Mutations in a minibinder against AhpD

The target was the alkyl hydroperoxide reductase AhpD from Bacteroidota.

Target sequence: MTTLSAPNQLLEDASSRYLRDMRVNLNSIFELENINKKEAALLGVAIAANGRNERTLSYFTEAAREHGATTEEIGDAVACASLLSANNVLYRFRHFTEKDTYEQLPARIKMNIMMNPVLGKEFFELVSLAVSAVNGCERCVKAHEASLLQLGTREERIFESIRVAAIVESVNKVF

Starting binder sequence: MSKEEREAFERAVKYLKEKEGIEFNELQYEDALDNYESADVELDDGLFDNTVWFVRFFYITFVQ

Predicted complex (target, then binder):
Amino acid sequence: MTTLSAPNQLLEDASSRYLRDMRVNLNSIFELENINKKEAALLGVAIAANGRNERTLSYFTEAAREHGATTEEIGDAVACASLLSANNVLYRFRHFTEKDTYEQLPARIKMNIMMNPVLGKEFFELVSLAVSAVNGCERCVKAHEASLLQLGTREERIFESIRVAAIVESVNKVF
Amino acid sequence: MSKEEREAFERAVKYLKEKEGIEFNELQYEDALDNYESADVELDDGLFDNTVWFVRFFYITFVQ
Repeated sequence: MTTLSAPNQLLEDASSRYLRDMRVNLNSIFELENINKKEAALLGVAIAANGRNERTLSYFTEAAREHGATTEEIGDAVACASLLSANNVLYRFRHFTEKDTYEQLPARIKMNIMMNPVLGKEFFELVSLAVSAVNGCERCVKAHEASLLQLGTREERIFESIRVAAIVESVNKVF
Repeated sequence: MSKEEREAFERAVKYLKEKEGIEFNELQYEDALDNYESADVELDDGLFDNTVWFVRFFYITFVQ
């Protein structure tokens, strides 16, 4: 398996003319000012896992390892996508129905990963926000953005994480 | 769950209610506590801060 060049090779070989923007965009997420290369790869892992795309997941897992991510950090990103996918369903349901009964009932979903996230508190929440944005949970996005700002996260860093999520999701859709 | 863990949880819930207006009904509180109990909390200098973060994150993901 090739390393960081695998997505570029795939795009050039199979559909270069029609997916040129995708190739350029995919490369760009590793040149951000407020998201380092390891973080971009780990965001890619989470979004790929969220979309259940094995090819994209394999690529970003390899990229994450190339940039120093541990197996535990990669697992944490996947677990985050899983947890937030559950949360996103629950909150969208509550939002759509607007019934006090559902707002008051307990979720009874475990989030043990959250006590000591290997990714660290701030980045775990940034991944949580990105997953929630892809899944279209307005309440989740608002809550995570507010929490990140309270932690001191810069808006530029938040927006760059969303750009990563958007680009990775575009790859998820065609590969 | 240890006495120290229970006290940290209770303190975190009180802190978040007083500082941020975060409130749990009885069933949500028990859900949060059960979740916290299963999380293998570490008894170090960061216990309170980590517990506050955990309880806040639980609230924003499963309660509000």

All structures and binding effects described here were computed, and confirming them would take experiments.

The first step combined D31V, N35M and R56S in the binder, and the design ranked lower than the start. In the binder's second helix, D31 had hydrogen-bonded to the backbone of target A107 and R108, and N35 to that of I109 and M111, while binder R56 only grazed the target. The mutant could not be placed reliably. Valine and methionine cannot replace those side-chain bonds, a plausible cause, although no mutation was isolated. The start remained the template, the best design so far and the basis for the next step.

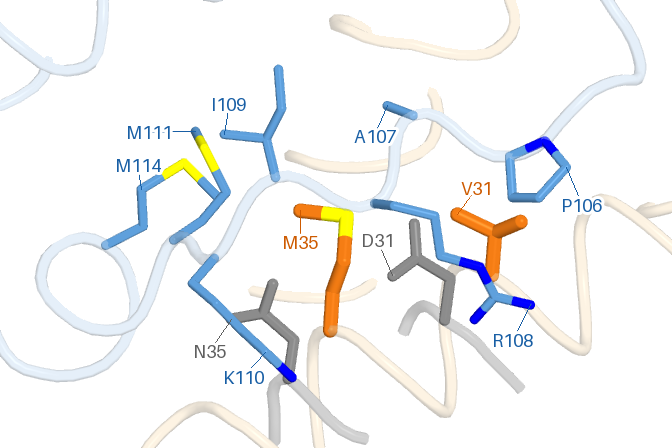
Binder mutations N35M and D31V beside target residues P106 to M111, with old side chains gray, new ones orange and the target's residues blue. Throughout, dashed lines are the polar contacts of just the one model drawn; the text counts only contacts that most of the models share.

With A32L and W53F, the predicted effect was positive, and both entered the template. Binder position 32 had no lasting contact with the target before or after. In the third helix, tryptophan 53 had rested against target M114, P117 and K121, and phenylalanine lay against M114, K121 and E125. The smaller ring may have fitted better, or leucine may have supported the binder's fold, but the step could not separate these possibilities.

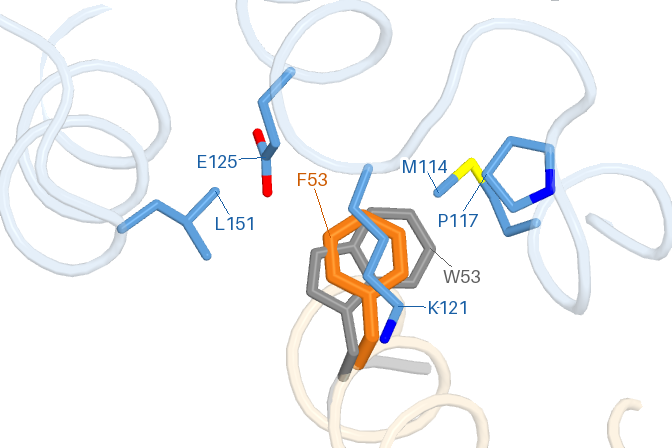
W53F with target M114, P117, K121 and E125.

E20R, in the binder's first helix, left the ranking about the same and was not kept. Glutamate had hydrogen-bonded to target Q150, which arginine hardly reached. Meanwhile, binder R56 gained a salt bridge to target E125 and a hydrogen bond to S147, so the polar gains and losses may have cancelled.

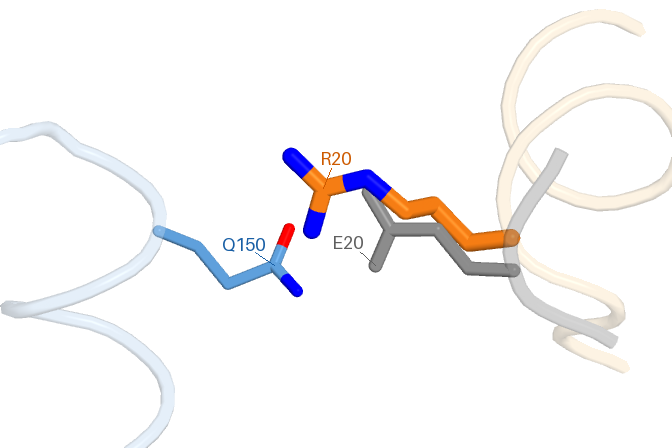
E20R near target Q150.

F57M, in the third helix, came out ahead in the prediction and was carried forward. Phenylalanine had touched target M111, M114, F124, E125 and H144, whereas methionine kept only M114 and E125. The backbone of binder I60 and F62, however, gained hydrogen bonds to target Y91. A flexible chain in place of a rigid ring perhaps let the end of the helix settle better, despite touching less of the target itself.

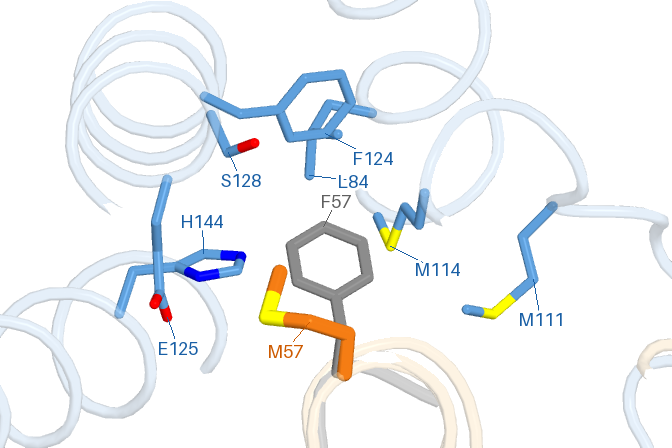
F57M among target M111, M114, F124, E125 and H144.

A step joining L27M, D34E and F53V ranked far lower, leaving the template unchanged. Binder L27 had leaned on target P106, D34 had formed a salt bridge with target K110, and F53 had covered target P117 and K121. No dependable bound structure emerged, so the new contacts were unknown. Valine is short and poorly suited to helices, which made it one suspect.

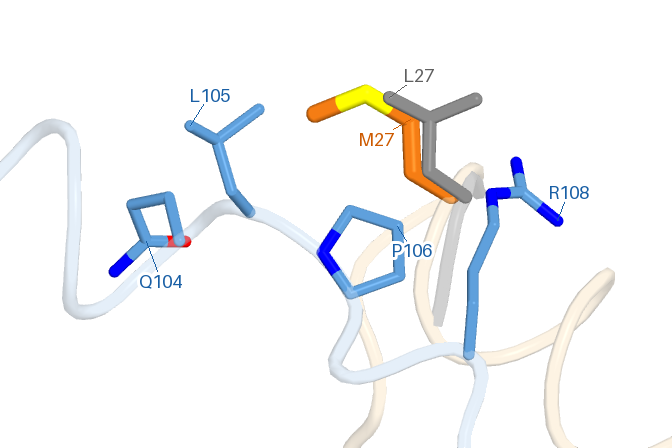
L27M near target Q104, P106 and R108.

M57A was computed to be unfavorable, and methionine stayed. Alanine still touched target M114 but no longer reached E125, and binder F62 lost its backbone hydrogen bond to target Y91. Together with the earlier phenylalanine result, this suggested that position 57 needed reach without the bulk of a ring.

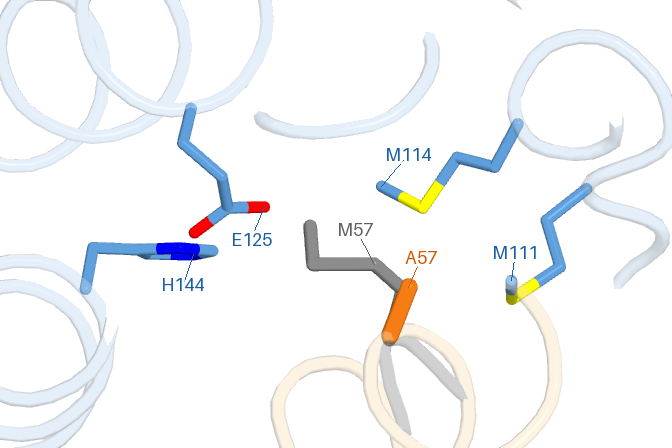
M57A with target M114 and E125.

The combination of L27A, Y36F and N50W was far less likely to bind, by the model, and was dropped. Binder positions 27 and 36 still met target P106 and M115, respectively. Tryptophan 50 spread over target N116, P117, G120 and K121, but gave up the asparagine's hydrogen bond to K121. That loss, the bulky ring or thinner cover of P106 could each have contributed.

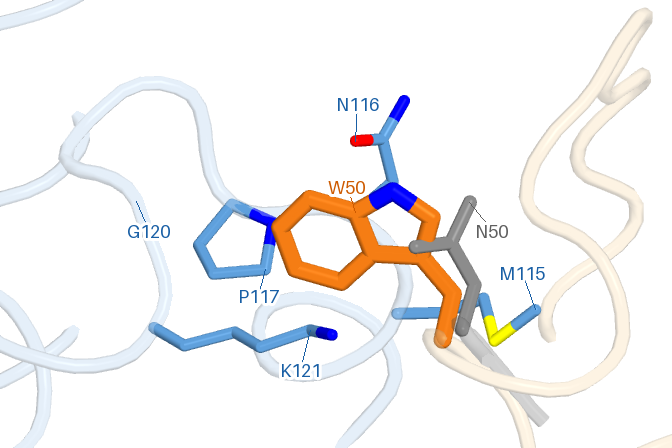
N50W beside target N116, P117, G120 and K121.

I60F came out behind in the prediction, so the template kept isoleucine. Near the end of the third helix, I60 had touched target A143 and bonded through its backbone to target Y91. Phenylalanine reached A143 and S147, but the bond to Y91 disappeared. Accommodating the ring may have shifted the binder's main chain.

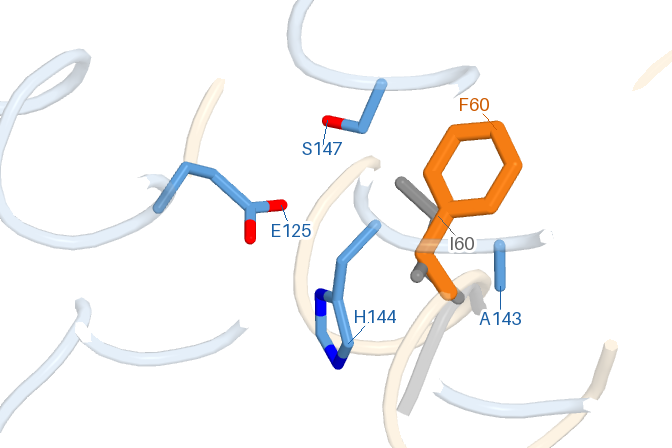
I60F near target A143, H144 and S147.

For D31Y alone, the predicted effect was strongly negative, and the mutation was discarded. The binder's aspartate had nestled against target P106 and R108 while hydrogen-bonding to the R108 backbone. With tyrosine, the model found no trustworthy arrangement of the complex. A short carboxylate is well suited to accepting a bond from a backbone amide, and a large phenol probably could not take its place.

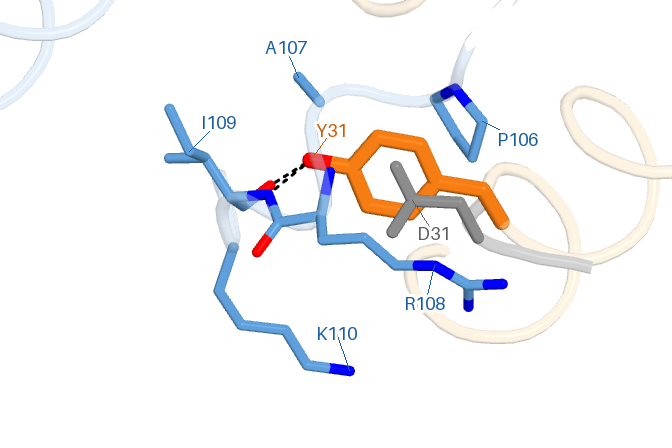
D31Y beside the target loop from P106 to K110.

Pairing D49S with F53M put the design far behind in the prediction, and neither was retained. Binder D49 had only brushed target K121, and serine made no persistent contact. Methionine 53 kept K121 but lost target P117. Aromatic rings often stack well on proline, so losing the ring seemed a reasonable explanation, though removing a negative charge near the lysine could also have mattered.

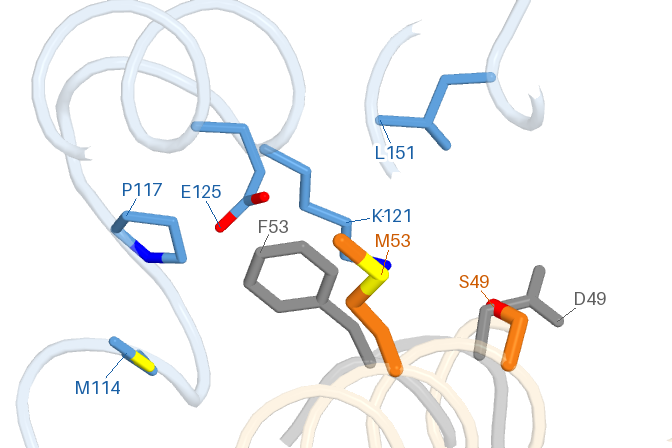
F53M and D49S with target P117 and K121.

T61M ranked higher and became part of the template. Threonine, late in the binder's third helix, had contacted only target N87. Methionine preserved that contact and the backbone hydrogen bond to N87 while extending to target L83, L84 and M114. The long nonpolar chain apparently filled a hydrophobic space beyond threonine's reach, outweighing the loss of the bond between binder F62 and target Y91.

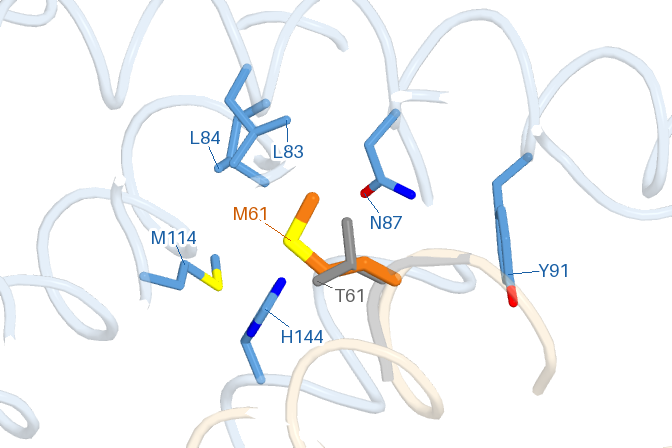
T61M among target L83, L84, N87 and M114.

Together, E5A, K19E and R56K were computed to be favorable, and all were adopted. Binder positions 5 and 19, in the first helix, had no stable target contact in either form. Arginine 56 had skimmed target S147, whereas lysine hydrogen-bonded to Q150. Binder M61 also reached target M111, and F62 regained its bond to target Y91. Lysine offered the most visible explanation, but changes in charge or helix stability from the other mutations could not be excluded.

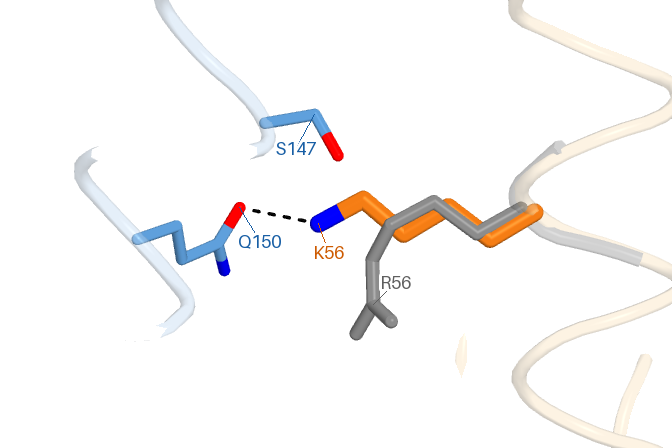
R56K near target S147 and Q150.

The step carrying E30I, F53Y and M61I ranked much lower, and the template stood. Isoleucine 30 removed a salt bridge to target R108. Isoleucine 61 kept target N87 and M114 but lost L83, L84 and M111, as might be expected of a shorter, branched chain. Tyrosine 53 added a hydrogen bond to the backbone of target K121, yet any benefit appeared to be outweighed.

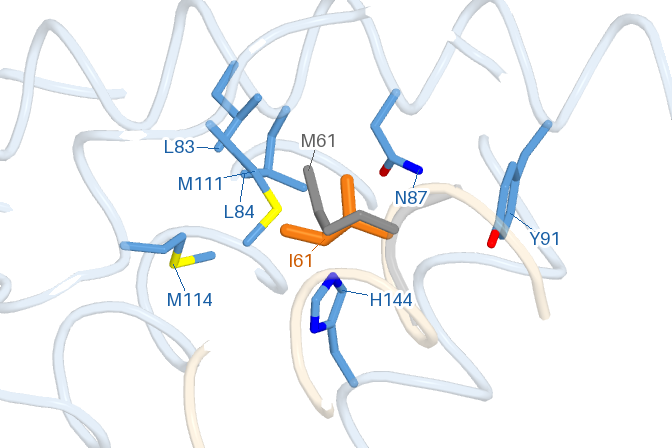
M61I with target L83, L84, N87, M111 and M114.

F62W made the design more likely to bind, by the model, and joined the template. Phenylalanine, near the tip of the third helix, had sat against target A107, I109 and M111. Tryptophan held these contacts and the backbone bonds to target Y91 and R94, and added L83, A86, N87 and L90. The larger ring seemed to span the largely nonpolar space between the target's loop and helix more completely.

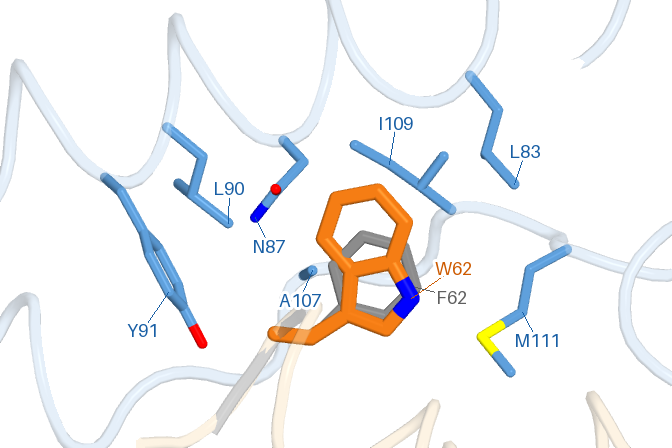
F62W among target L83, N87, L90, A107, I109 and M111.

F53E, K56L and M57H in combination were computed to be highly unfavorable and were set aside. Glutamate 53 formed a salt bridge with target K121 but left P117. Leucine 56 could not hydrogen-bond to target Q150, and histidine 57 lost target E125. Binder Y36 and A39 also came away from target M115. The new charge pair probably could not repay such widespread losses.

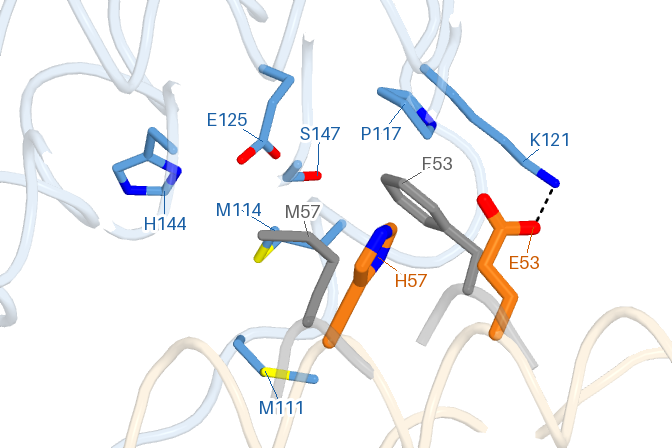
M57H and F53E with target M114, P117, K121 and E125.

With L27Q and D31E, the design came out far behind in the prediction, and the template was unchanged. Glutamine 27 still touched target P106, and glutamate 31 kept the aspartate's contacts while adding a salt bridge to target R108, so the local contacts did not explain the result. Elsewhere, hydrogen bonds involving backbone atoms were lost between binder N25, A39 and Y59 and target Q104, N112 and Y91, respectively, perhaps because the binder had shifted.

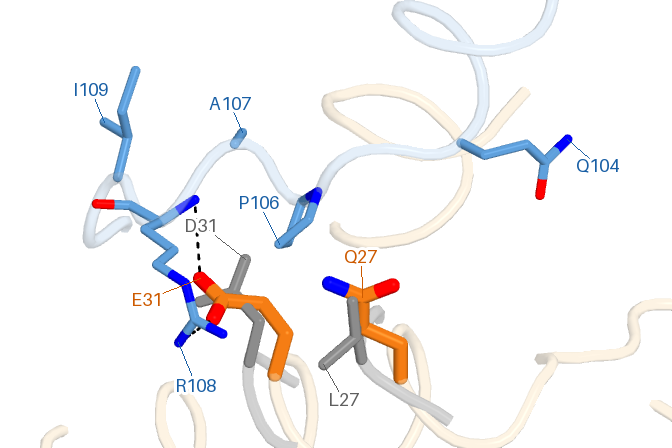
D31E and L27Q beside target Q104, P106 and R108.

The best design overall was the template reached with F62W. It carried E5A, K19E, A32L, W53F, R56K, F57M, T61M and F62W, ranked far higher than the start, and had a confidently predicted interface.

Final binder sequence: MSKEAREAFERAVKYLKEEEGIEFNELQYEDLLDNYESADVELDDGLFDNTVFFVKMFYIMWVQ

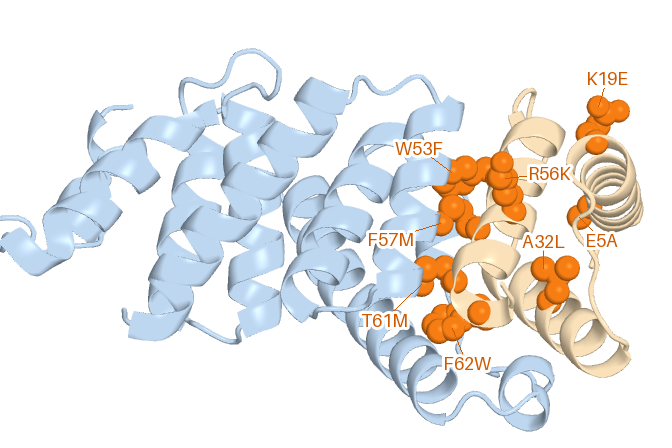
The whole final complex, with the target pale blue, the binder pale orange and side chains that differ from the start shown as orange spheres.

Against this target, the predictions favored a third helix with nonpolar side chains matched to each site. The firmest evidence came from single mutations in the binder: methionine at 61 reaching target L83 and L84, tryptophan at 62 lying between the target's helix and loop, and methionine at 57 against target M114, in preference to phenylalanine or alanine. Binder F54 and F58, never varied, rested on target M111, and the backbone at the helix end bonded to target N87, Y91 and R94. Phenylalanine at 53, over target P117 and K121, and lysine at 56, bonded to target Q150, were supported only by combined steps.

Along the target's loop, the favored designs kept short polar side chains, binder D31 and N35, bonded to the exposed backbone, with L27 on target P106 and, in the best design, E30 paired with target R108. The predictions argued against tyrosine at binder position 31, phenylalanine at 60 and, less directly, tryptophan at 50, isoleucine at 61 or replacement of F53. They also disfavored designs that gained a salt bridge while giving up nonpolar packing or backbone hydrogen bonds.